Mutational analysis of a nanobody designed against a PPOX class oxidoreductase

The target was a PPOX class F420-dependent oxidoreductase from an unclassified Streptomyces.

Target sequence: MAAGRRHRRARTVFLGGGPFDRRNFATVATLNRDGGPQTSVVWIAREGDTVLFSTTAGRQKARNLARDPRVSLTVFDTANPYRSVDIRGTVELLDDPERSLPRTLSQKYLGEDPPAEPEEVLRLIVRVTPRKVTGFSV

Starting nanobody, numbered sequentially rather than by an antibody scheme: QVQLVESGGGLVQPGGSLRLSCVASGFTLSDYIMNWFRQAPGKEREFVAGVRAGKNTTYYADSVKGRFTVSRDDAKNTVYLQMNSLKPEDTGVYYCKRFDLKTLETLWGQGTQVTVSS

Co-folded model of the target and the binder:
């Protein structure tokens, strides 16, 4: 039986063992110049009421978010794929010159540091501020 | 013409201080993220300190926290790096870098040499 959905304020955050806190993959949707959606899969970390992921400046999602900060994320629990959380929100892009977020994410998902990247690779922190959070659980 | 020009480098003894300047021309500095990087001989450039666009929010590499201070003077279109308690491992060429969050492009200065030696 599906649990009833409760809509709270846009800053409601799913806590304590939810899909965003475990080693699940997030699907991120961004908007191309023509308004069409672009999706990709990322590792995620929570920072307080925000969600972070890393990308490089050369990726399409980075160019999309620099132009249009609207974003949508979906995470489902691989152990129970009928458990999922969706976020619609806006993005703040931050530089990551120390490459700190890739290290944090690689430790979370793999338990090791990431491979070295060439100096010219520009890493960004994408900080998602949720505006609407919905969940699904059977 | 868009450029960044660093100055203020030199030779200093361990424990000494230097203040670097990065003067921007051809653009309004406060619209961009401004970073300092450094490069020791035979090594890759490494991040030192930065200040975010529009705000005076600053951030630092762990190796320089508490010793270095970055600041921005919008009226002079200049970014500064105050370096205190200098160590031999701070030796290198210091570069000013502009990062444009809208275009995702970077602009580098030519660099200024800092040498910390007894």
């Amino acid at each position: 039986m599906a649990a009833g959905r409760r809509h709270r304020r846009a800053r409601t955050v799913f806590l304590g063992g939810g899909p965003f806190d475990r080693r699940n993959f997030a699907t991120v949707a961004t908007l191309n110049r023509d308004g069409g959606p672009q999706t990709s899969v990322v590792w995620i970390a929570r920072e307080g009421d925000t969600v972070l992921f890393s990308t490089t400046a050369g990726r399409q999602k980075a160019r999309n978010l620099a132009r249009d900060p609207r974003v949508s994320l979906t995470v489902f629990d691989t152990a129970n794929p009928y458990r999922s959380v969706d976020i619609r929100g806006t993005v703040e892009l931050l530089d990551d010159p120390e490459r700190s977020l890739p290290r944090t994410l690689s430790q979370k998902y793999l338990g090791e540091d990431p491979p070295a990247e060439p100096e010219e690779v520009l890493r960004l922190i994408v900080r998602v501020t949720p505006r609407k959070v919905t969940g699904f659980s059977v | 013409q868009v450029q960044l020009v660093e100055s203020g480098g030199g030779l200093v003894q361990p424990g000494g201080s230097l203040r670097l300047s990065c003067v921007a021309s051809g653009f309004t500095l406060s619209d961009y993220i401004m970073n300092w990087f450094r490069q020791a001989p035979g090594k890759e450039r490494e991040f030192v300190a930065g200040v975010r666009a529009g705000k005076n929010t600053t951030y630092y590499a762990d190796s320089v926290k508490g010793r270095f201070t970055v600041s921005r003077d919008d009226a002079k279109n200049t970014v500064y790096l105050q370096m205190n308690s200098l160590k031999p491992e701070d030796t290198g060429v210091y570069y000013c870098k502009r990062f444009d969050l809208k275009t995702l492009e970077t602009l580098w200065g030519q660099g200024t040499q800092v040498t910390v030696s007894s």

All structures and binding outcomes described here were computed, not measured.

The first candidate, F99D/L101Q, altered the binder's CDR3, where F99 lay against target D95 and L124, and L101 against target L93. Predicted affinity decreased. No reliable binding mode emerged, possibly because polar groups replaced hydrophobic contacts and brought a negative charge near target D95.

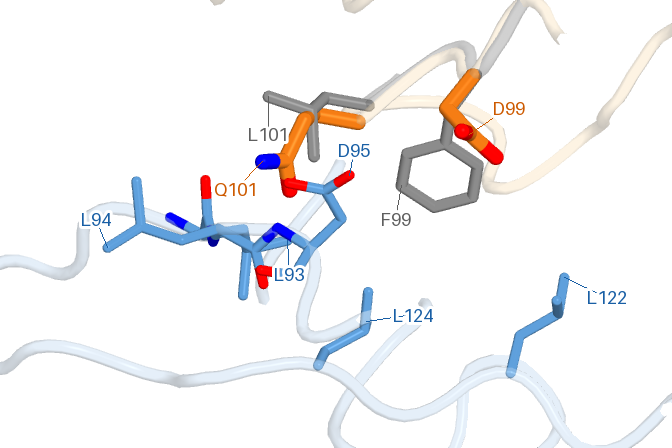
F99D/L101Q overlaid on the parent pose near target L93, D95 and L124, with old side chains gray, new ones orange and target residues blue. Dashes in these pictures mark polar contacts in a single prediction; some don't hold up in repeat predictions, and the text doesn't count them.

L104A shortened a CDR3 leucine that nestled among target A57, A62, R63, A66 and L124. This candidate was expected to reduce affinity sharply. Its placement was uncertain, and a methyl group was probably too small to cover this largely nonpolar patch.

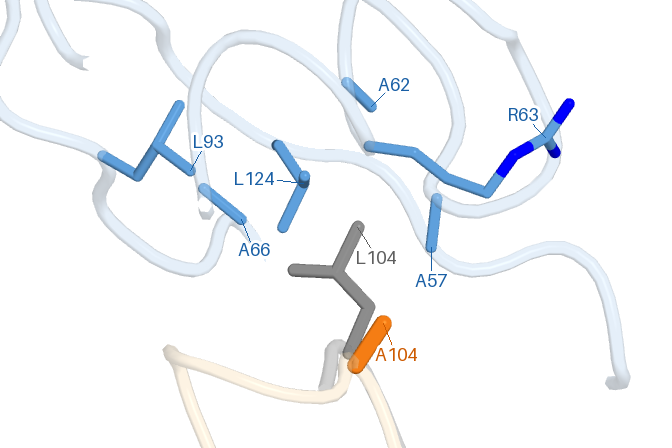
L104A overlaid on the parent pose near target A57, A62, R63 and A66.

In Y59N/K102I, the CDR2 tyrosine had hydrogen-bonded to target D95 and rested against D95 and P97, while the CDR3 lysine had only grazed target A66. Predicted binding was strongly impaired, and no dependable pose was found. Losing the tyrosine's ring and reach was a plausible cause, although the mutations were not separated.

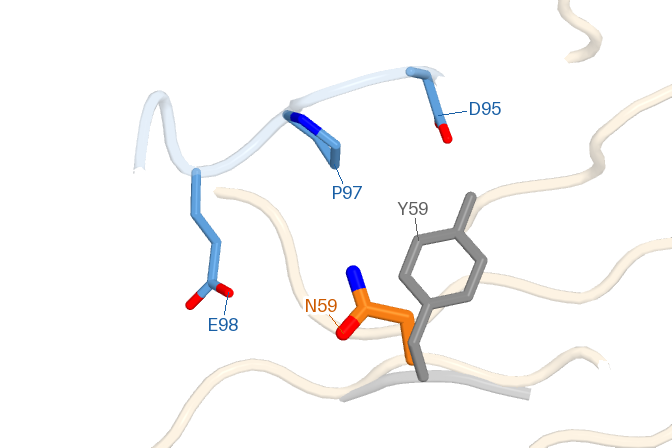
Y59N overlaid on the parent pose near target D95, P97 and E98.

L29V/I33T/A53P changed CDR1 and CDR2. Of the original residues, only I33 made steady contact, with target D95. Predicted affinity increased greatly, and this candidate became the parent sequence. T33 touched D95 lightly, while V29 and P53 made no lasting contact. The contacts did not explain the gain, although a smaller, polar neighbor may have suited the aspartate, or proline may have stiffened CDR2.

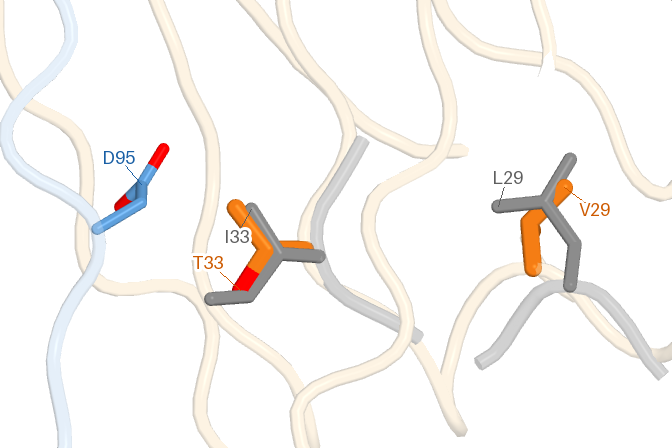
I33T and L29V, shown with target D95.

K97L/L104I replaced a CDR3 lysine at the edge of target L122 and the leucine covering the patch around target A62. The candidate scored far below the parent sequence in predicted affinity and could not be placed reliably. Isoleucine branches closer to the backbone and may have fitted the patch poorly, but the lost charge could also have mattered.

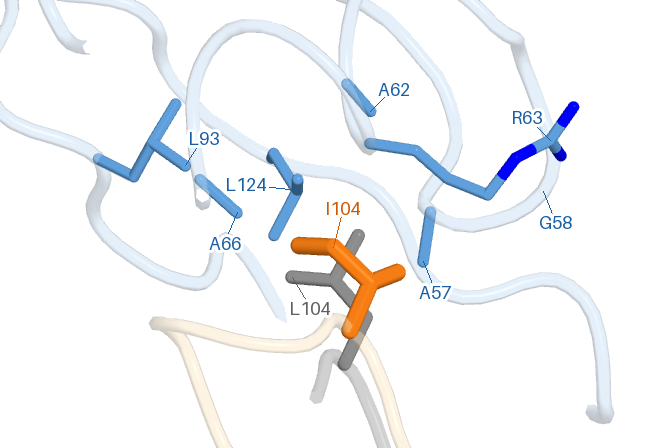
L104I overlaid on the parent pose near target A57, A62, R63 and A66.

N35T/Y59I/L101F altered both N35, in CDR1, and Y59, each hydrogen-bonded to target D95, along with L101, which lay against target L93 and L94. A large decrease in affinity was predicted. The binding mode was unresolved, so weaker hydrogen bonding and crowding by phenylalanine remained only possible explanations.

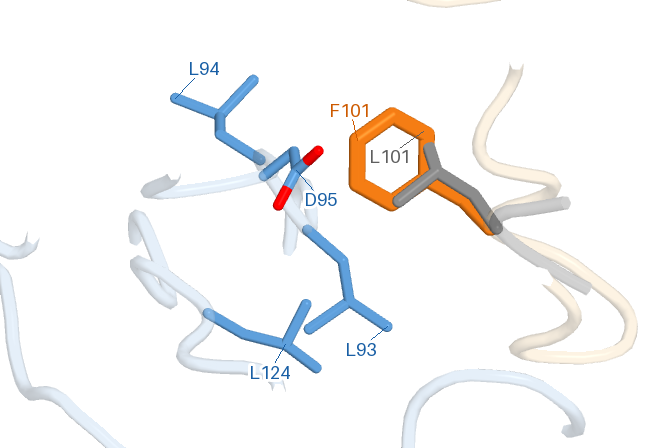
L101F overlaid on the parent pose near target L93, L94, D95 and L124.

S30Y/G54K changed one residue each in CDR1 and CDR2, neither in steady contact with the target. The pair was predicted to improve binding and was carried forward. The new side chains also stayed off the target, so any benefit was presumably indirect, perhaps through loop shape or overall charge.

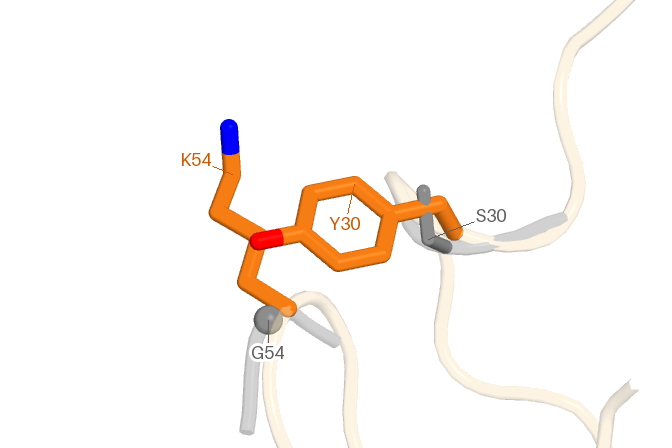
S30Y/G54K, with no target residue close enough to be drawn.

K97R exchanged the lysine that brushed target L122 for another basic residue. Predicted affinity fell. It did so although R97 formed a salt bridge with target D95 and binder K55 gained one with target E92. The contacts gave no clear reason, but added ion pairs do not always repay the cost of shedding water.

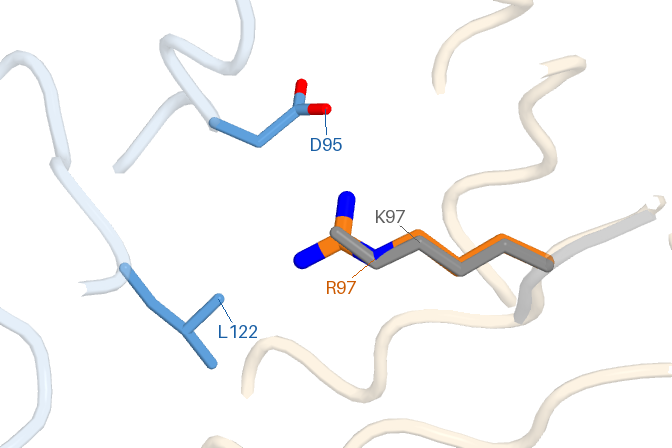
K97R beside target D95 and L122.

F99I replaced the CDR3 ring that lay against target D95 and L124. The mutation was expected to enhance affinity and entered the parent sequence. I99 kept the D95 contact and met target L122 instead of L124, while binder framework residue F37 lost contact with target P97. The compact, branched side chain may have seated CDR3 more comfortably.

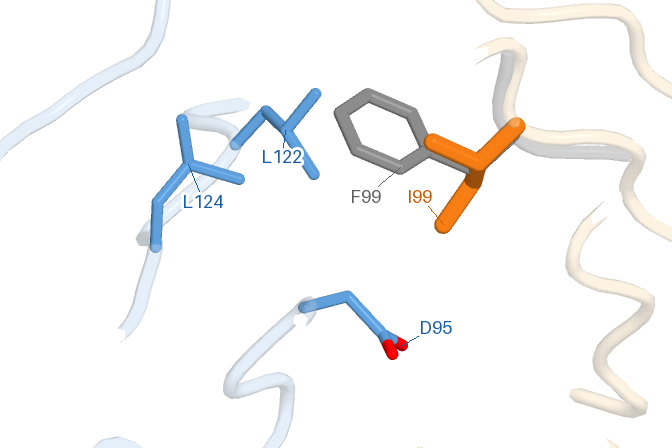
F99I among target D95, L122 and L124.

R52S removed a CDR2 arginine that formed a salt bridge with target D95 and leaned on target L94. This candidate scored below the parent sequence in predicted affinity. S52 made no steady contact, suggesting that the arginine's length and charge had been useful.

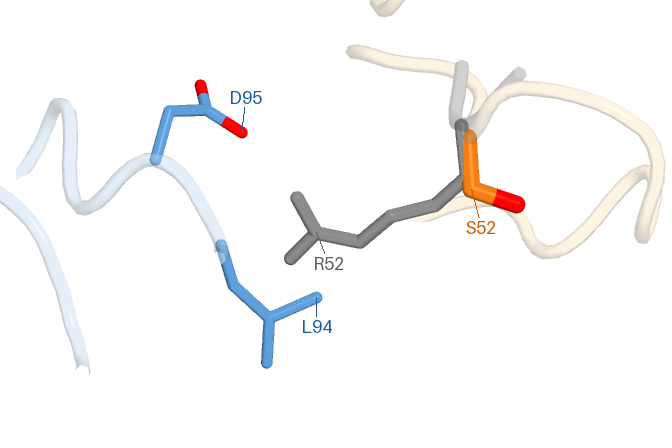
R52S beside target L94 and D95.

T33K/L101V/K102M changed residues with only glancing contacts: T33 with target D95, L101 with target A66, L93, L94 and L124, and K102 with target A66. Predicted affinity dropped steeply, and no trustworthy pose remained. Such light contacts explained little, though lysine may have been too long for position 33.

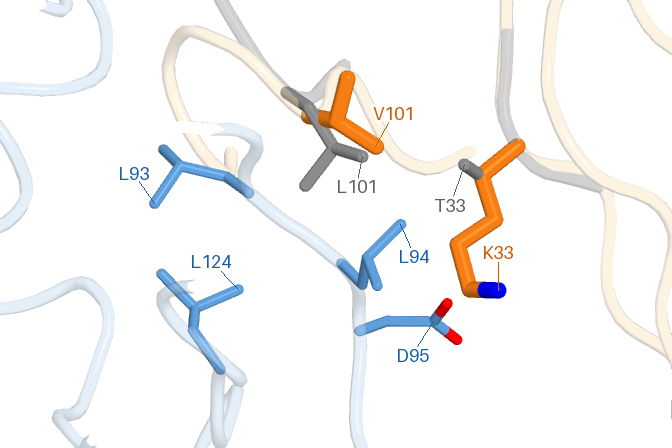
T33K and L101V overlaid on the parent pose near target L93, L94, D95 and L124.

T33I/K54G/I99L restored two starting residues and swapped isoleucine for its isomer. T33 had skimmed target D95, K54 had no steady partner, and I99 had lain against target D95 and L122. The combination was predicted to impair binding severely. The nanobody shifted, with I33 meeting L122 and L99 only brushing it. Binder F47 moved from target P97 and E98 to E120, binder R45 left target E119, and binder R52 and Y59 met target P97 and E119, respectively. The rearrangement probably cost more than it gained.

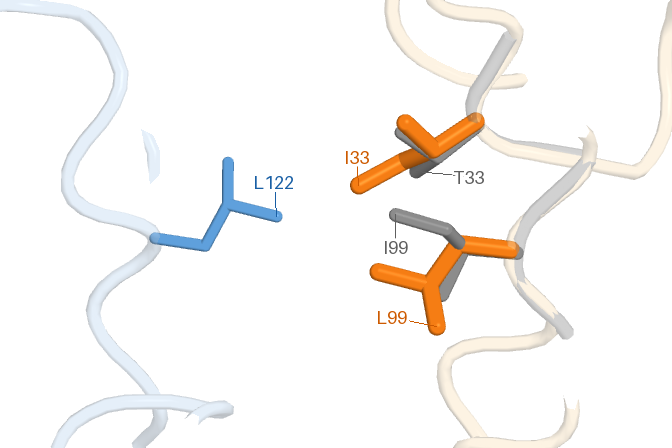
I99L and T33I near target L122, with the old binder overlaid on the new pose.

R52T/Y59K/I99M replaced the binder's salt-bridging arginine, hydrogen-bonding tyrosine and CDR3 isoleucine, all in contact with target D95. Affinity was predicted to decrease. T52 had no steady partner and K59 only skirted target D96, P97 and E98, whereas M99 preserved the isoleucine's contacts. Binder L101 and L104 settled against target L94 and L124, respectively, apparently without compensating for the lost polar bonds.

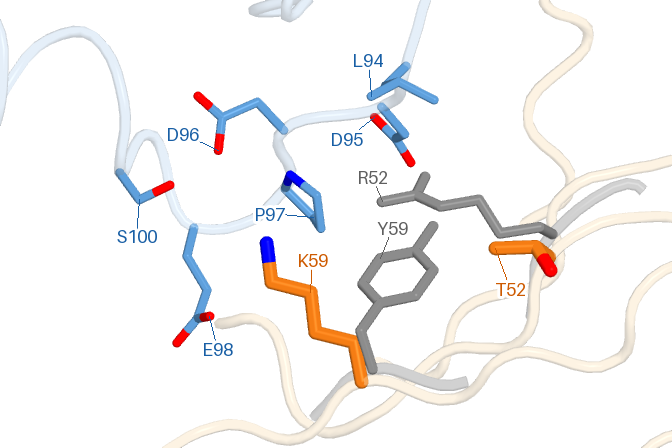
Y59K and R52T near target L94, D95, D96, P97 and E98.

In N35I/L101E/T106L, the original N35 lightly touched target D95 and P97, L101 bordered target L93 and its nonpolar neighbors, and CDR3 residue T106 grazed target L122. A marked reduction in affinity was expected. The pose was uncertain, but a carboxylate among leucines, or a hydrophobe beside the aspartate, could have been unfavorable.

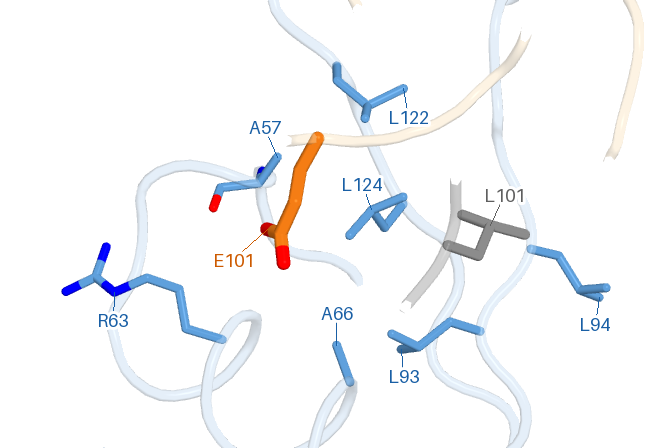
L101E overlaid on the parent pose near target A66, L93, L94 and L124.

N35V/R52K/K102L changed the arginine paired with target D95, the asparagine near that same aspartate and the lysine near target A66. The candidate scored well below the parent sequence in predicted binding. V35 and L102 made only faint contacts, and K52 brushed target L94 without a salt bridge, suggesting that positive charge alone could not replace arginine. Binder R45 gained a backbone hydrogen bond to target E119 and binder L104 met target L124, evidently not enough to compensate.

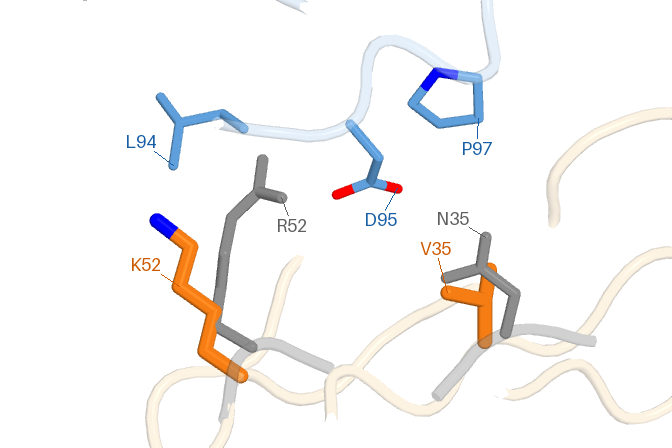
R52K and N35V near target L94, D95 and P97.

Y59H/K102Y/T106N replaced the tyrosine spanning target D95 and P97, together with residues fringing target A66 and L122. Predicted affinity decreased substantially. H59 still rested on P97 but lost the hydrogen bond to D95, while Y102 and N106 remained peripheral. The shorter ring's failure to reach the aspartate probably contributed.

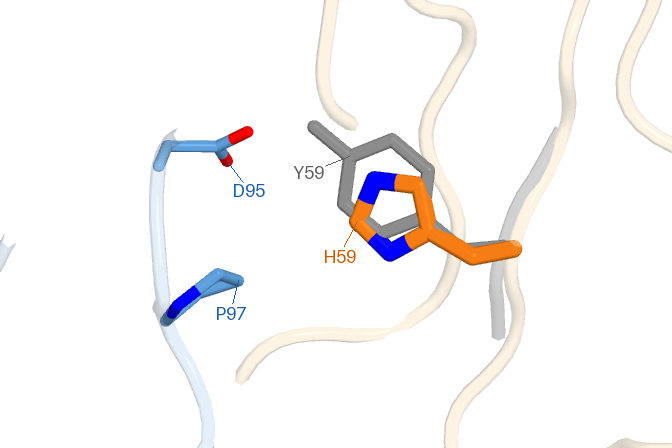
Y59H beside target D95 and P97.

T33A/R52Q/Y59V altered the binder residues that respectively grazed, ion-paired with and hydrogen-bonded to target D95. The set was expected to reduce affinity. A33 lay against D95, Q52 hydrogen-bonded to its backbone, and V59 met target P97 and E98. Binder F37 replaced R45 against target E119, binder I99 left D95, and binder K55 approached the like-charged target R127. A weaker hold on the D95 carboxylate may have been responsible.

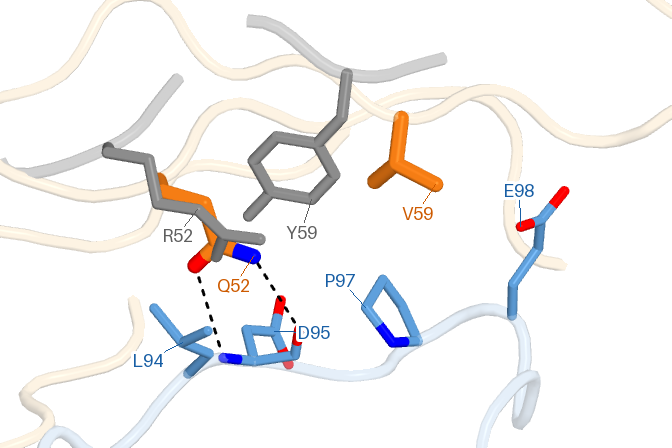
Y59V and R52Q near target L94, D95, P97 and E98.

R52N/K102I/L104I changed the arginine on target L94 and D95, the lysine near target A66, and the leucine against target A57, A62, R63 and A66. Binding was predicted to be greatly impaired. N52 hydrogen-bonded to target E92 instead, I102 stayed marginal, I104 retained only A57, and binder R45 lost target E119. Both the salt bridge and much of the hydrophobic contact were gone, which likely accounted for the decline.

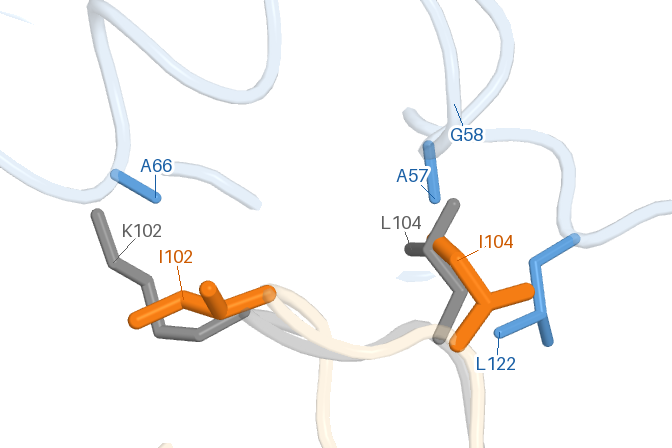
L104I and K102I near target A57, G58, A66 and L122, with the old binder overlaid on the new pose.

The best design overall carried L29V/S30Y/I33T/A53P/G54K/F99I. Its predicted affinity was far above that of the starting nanobody, and its interface was modelled with confidence.

Final sequence: QVQLVESGGGLVQPGGSLRLSCVASGFTVYDYTMNWFRQAPGKEREFVAGVRPKKNTTYYADSVKGRFTVSRDDAKNTVYLQMNSLKPEDTGVYYCKRIDLKTLETLWGQGTQVTVSS

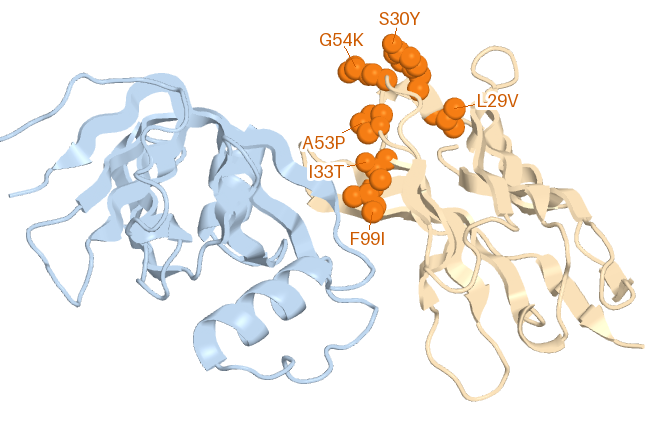
The final complex, with the target pale blue, the binder pale orange and side chains that differ from the start as orange spheres.

The predictions favored a binder that surrounded target D95, with arginine at position 52 for a salt bridge and tyrosine at 59 for a hydrogen bond and contact with target P97. They also favored leucine at 104 against target A57, A62, R63 and A66, and isoleucine over phenylalanine at 99, against target D95 and L122. Binder framework residues completed the interface, with F47 on target P97 and E98, and R45 on target E119, though neither was varied. Binder V29, Y30, T33, P53 and K54 were favored in groups, with little or no direct contact.

The clearest changes to avoid were shortening binder R52 or L104, and placing arginine at 97 despite its extra salt bridge. Replacing binder N35, Y59, L101, K102 or T106, or using isoleucine at 104, also accompanied lower predicted affinity, but only in combinations that left individual effects unresolved.